The target was the C-terminal region of a peptidase M15A, with this sequence: MTPHFSLAELTTTDHREFDNTPPPEVLPNLMRMALLMEQVRSLLGQPIFVTSGYRSKQVNDAVGSKDTSQHRLGCAVDFKCARLTPDQIVKRIKASDFAFDQLIREFDSWTHISVPSSQGVAPRRQTLIIDRAGARPFV

The nanobody's site took in an exposed stretch from Val63 to His71, strand residues including Glu106 and His112, and a surface running from Ala122 to Pro137.

The starting nanobody was: EVQLQASGGGLVQAGGSLRLSCAASRSISTFLETGWYRQAPGKQRELVASIFNTGVLEYPDSVKGRFAISRDNAENTVYLQMNSLKPEDTAVYYCNTLLRDHNDFWGQGTQVTVSS

Structure prediction before any mutation:
């Protein structure tokens, strides 16, 4: 896809028993995500470990997610960095002008970043915390 | 999956009030966040109110003090009370919601027109 983000990386899954091959209509969204993730990688100055990207219906069901997840459309990536917490990652990306739709600190464990599922829709740049207590703005 | 239905739009004179409703097909207690957005012709969609399941409310300065978001769990509905309406508030208004698994559902828009 891009120098640091392959199709294999953006389709990674722990549920190897299911086919996670993206259909052709998802590929433009994965390209949009790869380009955003190159900006993120450059900003953070270190390797990014993608833990989830595109999810086929079977993979998405196996992780307990709904069919309407941004991951189902190839519009979202969950990731970690070895030397940064999710809090630090969100703070740095929030301070940028990057065109993300949602940026979420999840359970102090990973970071979720997305683009709008519809092209031509302005990205919201919404920053959130989601954990056991629920959702709130990242401040 | 969730279906959202926005309603309550219409034509109103400046200084007037409208109450928009976003009715949900399932219990709104599962919603992490519900937001109202608006889009005027030739402009980008913008947030006008959010309510989070933690009780946090957000408003941009352009509507703060004039708009109030609330929810009624018994009616499965999120409301937007719009007071002191101005012609600049003319737009199509949309509601959306966020579920725990990062689902992002949008309702259909309702037109609000504020005449001078």
């Amino acid at each position: 896809m891009t120098p640091h983000f392959s199709l294999a990386e953006l389709t990674t899954t722990d549920h190897r028993e299911f086919d996670n091959t993206p259909p052709p209509e998802v590929l433009p969204n994965l390209m949009r995500m790869a380009l955003l993730m190159e900006q993120v990688r450059s900003l953070l100055g270190q390797p990014i470990f993608v833990t989830s990207g595109y999810r086929s219906k079977q993979v998405n069901d196996a992780v307990g997610s709904k069919d309407t997840s941004q991951h189902r459309l190839g519009c979202a990536v969950d990731f970690k960095c070895a030397r940064l917490t999710p809090d630090q990652i969100v703070k740095r990306i929030k301070a940028s002008d990057f065109a993300f739709d949602q940026l979420i600190r999840e359970f102090d464990s990973w970071t979720h970043i997305s683009v709008p599922s519809s092209q031509g829709v302005a990205p919201r740049r919404q920053t959130l915390i989601i954990d056991r207590a629920g959702a709130r703005p990242f401040v | 999956e969730v279906q959202l239905q926005a309603s309550g739009g219409g034509l109103v004179q400046a200084g007037g009030s409208l109450r928009l409703s976003c009715a949900a097909s399932r219990s709104i207690s599962t919603f992490l966040e519900t937001g109202w957005y608006r889009q005027a012709p030739g402009k980008q969609r913008e947030l006008v109110a959010s309510i989070f399941n933690t009780g946090v409310l957000e408003y941009p300065d352009s509507v703060k003090g004039r708009f109030a978001i609330s929810r009624d769990n018994a009616e499965n509905t999120v409301y937007l009370q719009m007071n002191s309406l101005k012609p600049e508030d003319t737009a199509v208004y949309y509601c959306n919601t966020l579920l725990r698994d990062h689902n992002d559902f949008w309702g259909q828009g309702t037109q609000v027109t504020v005449s001078s």

Nothing was measured: every structure and outcome here came from computational prediction. Each design was made from the best so far, the incumbent, and compared with it.

The first design, Thr54Ser + His102Gly, gave a large predicted loss. In CDR2, Thr54 had rested on target Gly134 and Ala135, hydrogen-bonding to the latter's backbone. In CDR3, His102 had hydrogen-bonded to target Glu106 and lain against His112. Both mutations removed side-chain atoms, but no reliable complex emerged to show which mattered.

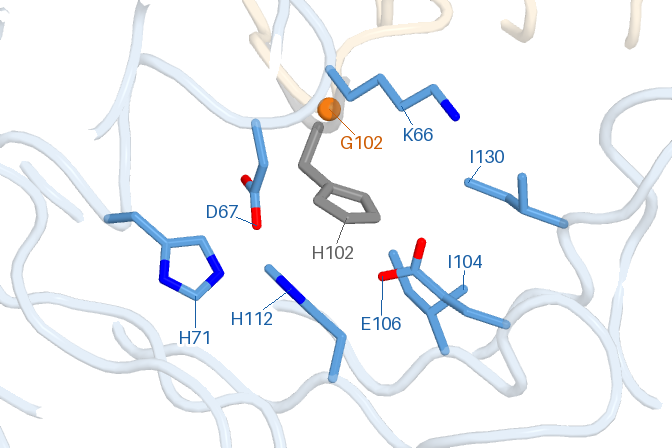
His102Gly near target His71, Glu106 and His112, with the old side chain gray, the new orange and target residues blue. Only one of the repeated predictions is pictured each time, with dashes for its possible hydrogen bonds; some don't hold up in repeat predictions, and the text doesn't count them.

Phe52Trp + Asp101Thr also brought a large predicted loss. Phe52 in CDR2 had covered target Leu128, Ala135, Arg136 and Pro137, while Asp101 in CDR3 had touched Ser65 and hydrogen-bonded to the Lys66 backbone. Tryptophan may have been too bulky, though the placement was uncertain and neither mutation was isolated.

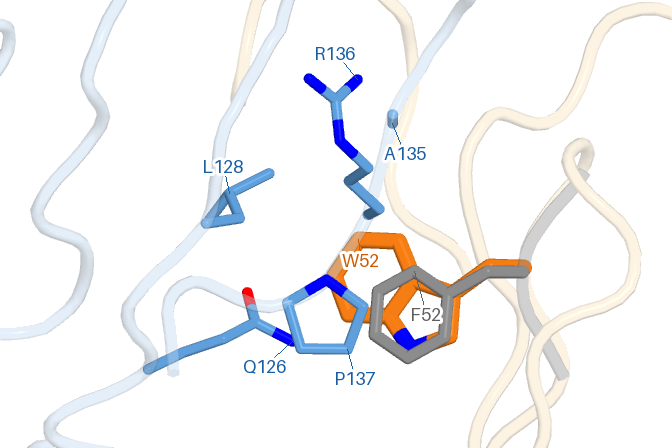
Phe52Trp beside target Leu128, Ala135, Arg136 and Pro137.

With Phe52Leu alone, the predicted loss was large. The nanobody no longer had a dependable position on the target. Leucine is also hydrophobic, so the patch from target Leu128 to Pro137 probably needed the broad, flat face of the phenyl ring.

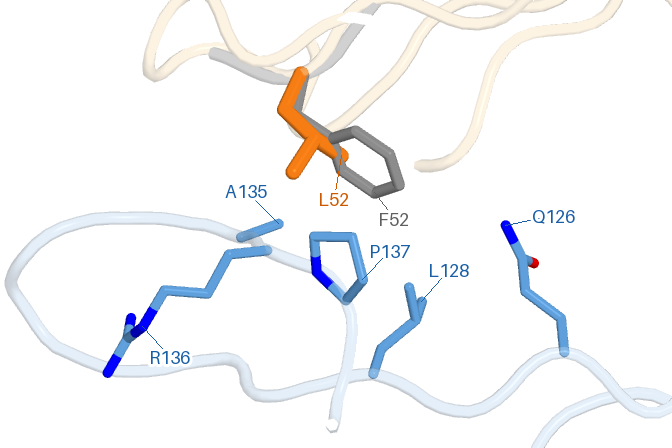
Phe52Leu, laid onto the incumbent's pose, near target Leu128 and Pro137.

Phe52Leu + Arg100Leu produced another large predicted loss. Arg100 in CDR3 had only grazed target Phe107 and the region around Asp131. Replacing it with a hydrophobic residue did not rescue Phe52Leu, and the complex remained uncertain.

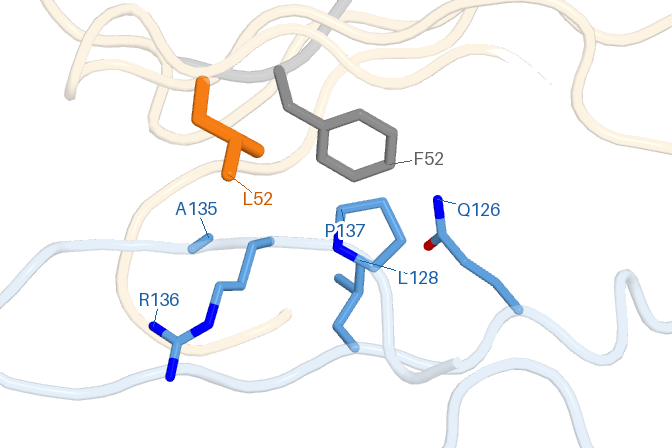
Phe52Leu with target Gln126, Leu128, Ala135 and Pro137.

Leu98Gly + Arg100Glu, both in CDR3, led to a steep predicted loss. Like Arg100, Leu98 had made only faint contact, in its case with target Gln102, Leu128 and Ile130, so the contacts explained little. Glycine may have loosened the loop, or glutamate may have been repelled by target Asp131, but no trustworthy structure was available to check.

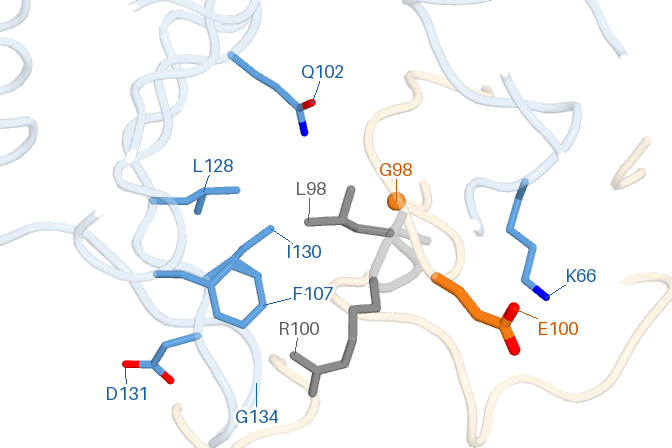
Leu98Gly + Arg100Glu among target Gln102, Phe107, Ile130 and Asp131.

Thr30Ile + Glu33Ile, in CDR1, yielded a predicted gain and became the incumbent. Position 30 had no consistent target contact before or after. Glu33 had merely brushed target Gln126, whereas Ile33 settled against Leu128 and Ala135, suggesting that a nonpolar side chain suited this hydrophobic surface, although neither mutation was tried alone. Hydrogen bonds also appeared from binder Asn96 to target Arg124 and from the binder's Asp101 backbone to target Ser69.

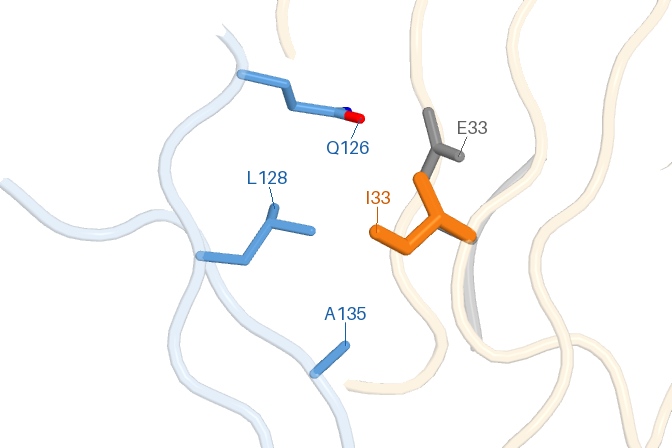
Glu33Ile beside target Gln126, Leu128 and Ala135.

For Asp101Ser + Asn103Glu, in CDR3, the result was a predicted loss. Ser101 kept the backbone hydrogen bond to target Ser65 but lost the packing there and the bond to Ser69. Glu103 still bonded to target Thr68, but exchanged bonds to Ser65 and the Ser69 backbone for one to the Lys66 backbone. The rearranged network apparently fitted less well, despite a contact gained between binder Leu32 and target Ala135.

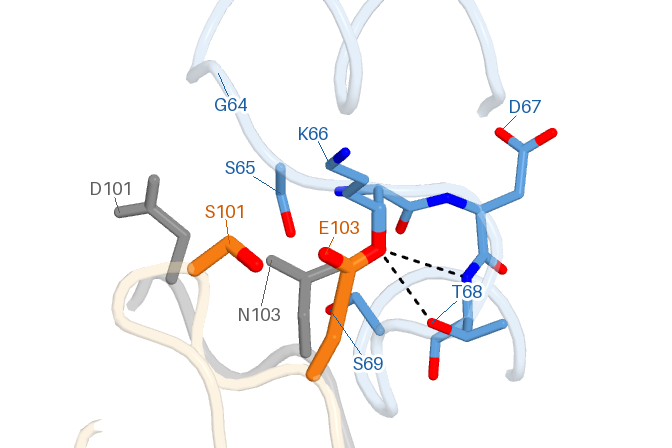
Asp101Ser + Asn103Glu along target Ser65, Lys66, Thr68 and Ser69.

Ile33Val + His102Gly came out as a predicted loss. Val33 reached target Leu128 but no longer Ala135. Gly102 preserved a backbone hydrogen bond with target Gln70, yet gave up the histidine's packing and bonds with His71, Glu106 and His112. Binder Asp101 gained a salt bridge to target Arg55 while approaching the like-charged Asp78.

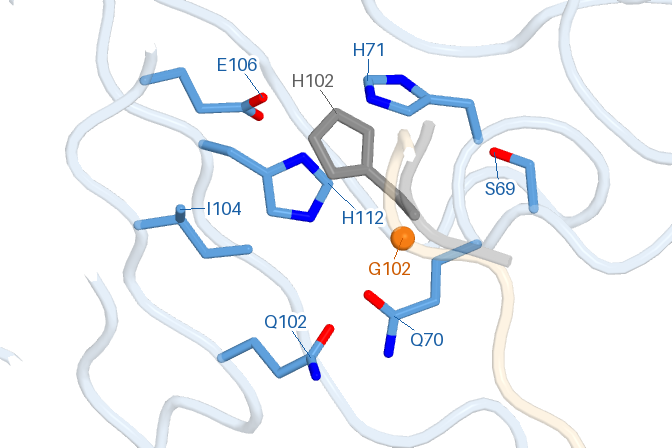
His102Gly near target Gln70, His71, Glu106 and His112.

Phe52Val caused a large predicted loss. Without the ring spanning target Leu128, Ala135, Arg136 and Pro137, the nanobody could not be placed reliably. As with leucine, a smaller aliphatic side chain seemed unable to cover that surface.

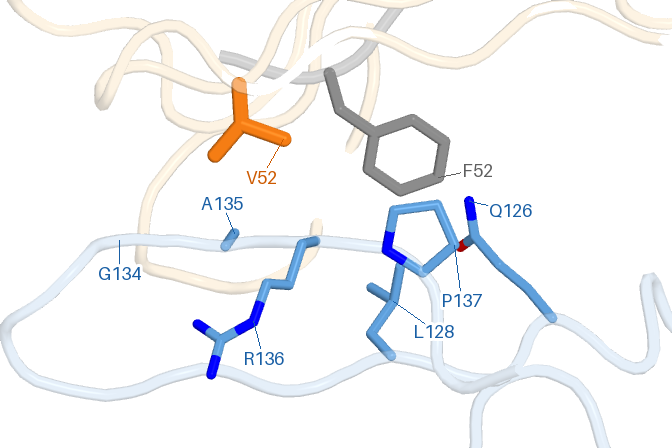
Phe52Val facing target Leu128, Ala135, Arg136 and Pro137.

Ile33Val by itself gave a predicted gain and was carried forward with Thr30Ile. Isoleucine had pressed on target Leu128 and Ala135, while valine only skimmed Gln126 and Leu128, so added contact was not the explanation. Perhaps the smaller side chain was easier to accommodate. The result also identified His102Gly as the harmful half of Ile33Val + His102Gly.

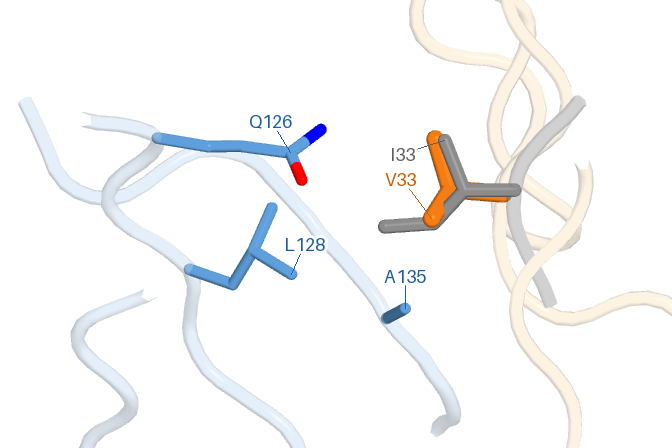
Ile33Val next to target Gln126, Leu128 and Ala135.

Val33Pro + His102Ala resulted in a large predicted loss. Val33 had touched the target only lightly, but proline can distort a backbone, and alanine could not reproduce the histidine's hydrogen bonds to target Glu106 and His112. Either might explain why no convincing complex formed.

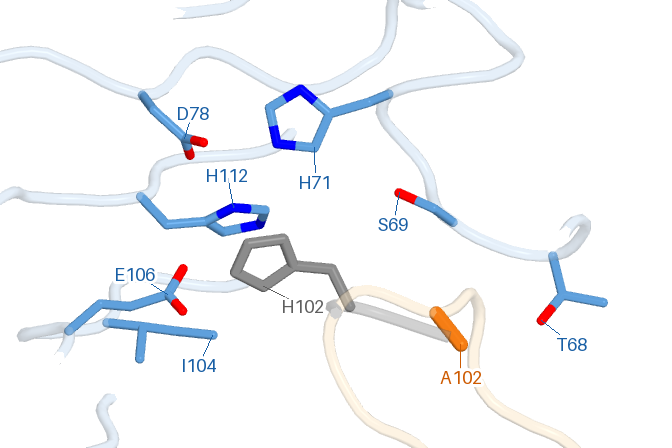
His102Ala among target His71, Asp78, Glu106 and His112.

With Phe52Asn + Glu58Arg came a heavy predicted loss. Both CDR2 residues had leaned on target Pro137, and their replacements had no well-defined placement. A small polar residue at 52 was a plausible cause, given the earlier substitutions there, while the effect of the charge reversal stayed unknown.

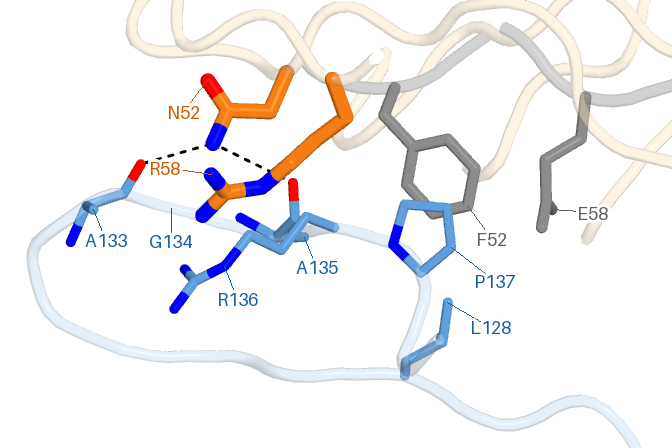
Phe52Asn + Glu58Arg near target Leu128, Arg136 and Pro137.

Asn53Trp + His102Trp likewise showed a large predicted loss. Asn53 in CDR2 had hydrogen-bonded to the target's Ala135 backbone, and His102 to Glu106 and His112. Bulky indole rings may have fitted these polar contacts poorly, but the structure was too uncertain to tell.

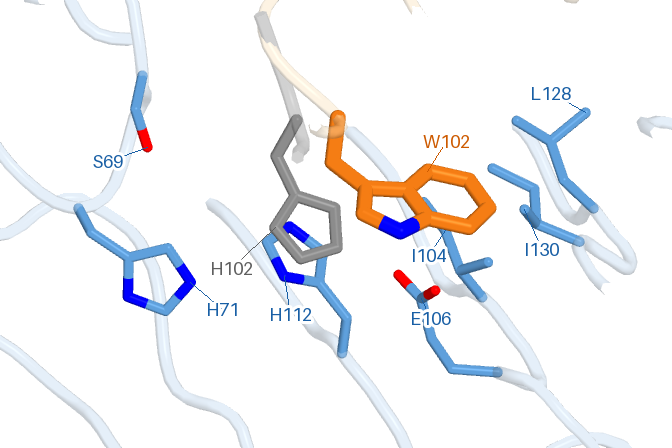
His102Trp, laid onto the incumbent's pose, near target His71, Glu106 and His112.

Asn103His + Phe105Ser, in CDR3, registered a predicted loss. His103 held on to target Thr68 but lacked the asparagine's contacts with Lys66 and Ser69. Phe105 had lain against target Thr68, whereas serine made no lasting contact. Thinner coverage of this loop was the likely cost.

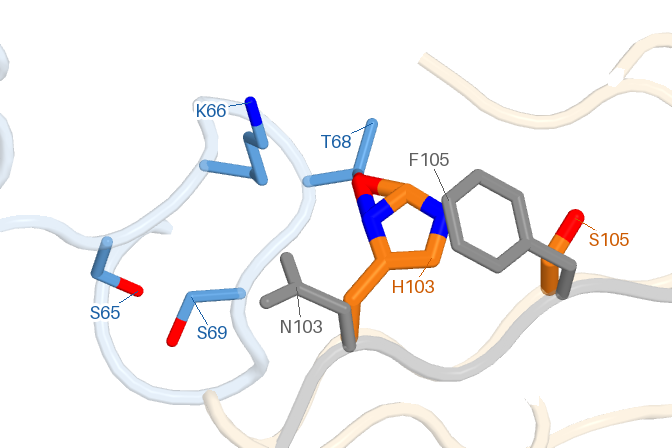
Asn103His + Phe105Ser beside target Lys66, Thr68 and Ser69.

Asp101Gln + Asp104Glu delivered a predicted gain and took over as incumbent. Gln101 retained the packing and backbone hydrogen bond to target Ser65. Glu104 kept the salt bridge with target Arg124 and added a bond from its own backbone to Thr68. Framework Tyr37 replaced binder Asn96 as a hydrogen-bond partner of Arg124, while binder Asn103 lost its bonds to target Thr68 and Ser69. Removing one charge and lengthening both side chains may have let CDR3 settle better.

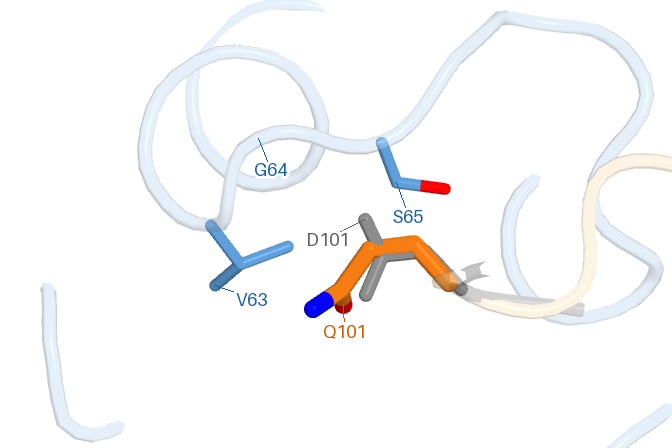
Asp101Gln alongside target Val63, Gly64 and Ser65.

Val33Ala + Phe105Tyr left the prediction essentially unchanged, and the incumbent stayed. Alanine lost the contact that Val33 by then made with target Leu128. Tyr105 rested on target Thr68 as phenylalanine had, and binder Asn103 regained its bond to that threonine. These effects may have been small or may have cancelled.

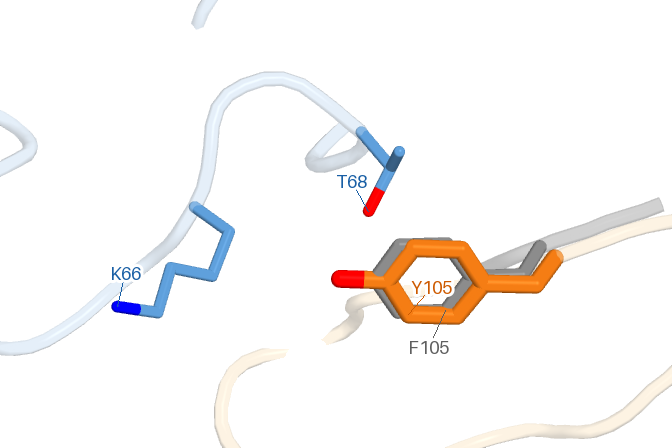
Phe105Tyr by target Lys66 and Thr68.

The best design overall carried Thr30Ile + Glu33Val + Asp101Gln + Asp104Glu, a large predicted gain over the start, with a confidently modelled interface. Its sequence was: EVQLQASGGGLVQAGGSLRLSCAASRSISIFLVTGWYRQAPGKQRELVASIFNTGVLEYPDSVKGRFAISRDNAENTVYLQMNSLKPEDTAVYYCNTLLRQHNEFWGQGTQVTVSS

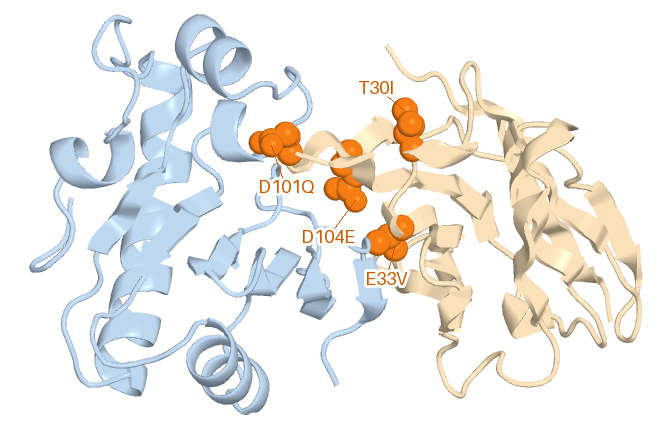
The whole final complex, with the target pale blue, the binder pale orange and side chains differing from the start as orange spheres.

The predictions favored keeping two binder anchors: Phe52, a flat ring on the target's Leu128 and Ala135 to Pro137 patch, and His102, a hydrogen-bonding ring beside target Glu106 and His112. Around them, they favored a compact nonpolar residue at binder position 33, valine over isoleucine, and retained Asn53 and Thr54 against the target's Ala135 backbone. The preferred CDR3 combined neutral, polar Gln101 and Asn103 along target Ser65 and Lys66, acidic Glu104 facing Arg124, and an aromatic ring at 105 over Thr68, although those positions were only mutated in pairs. The clearest things to avoid were a smaller aliphatic residue at 52 and removal of the histidine side chain at 102.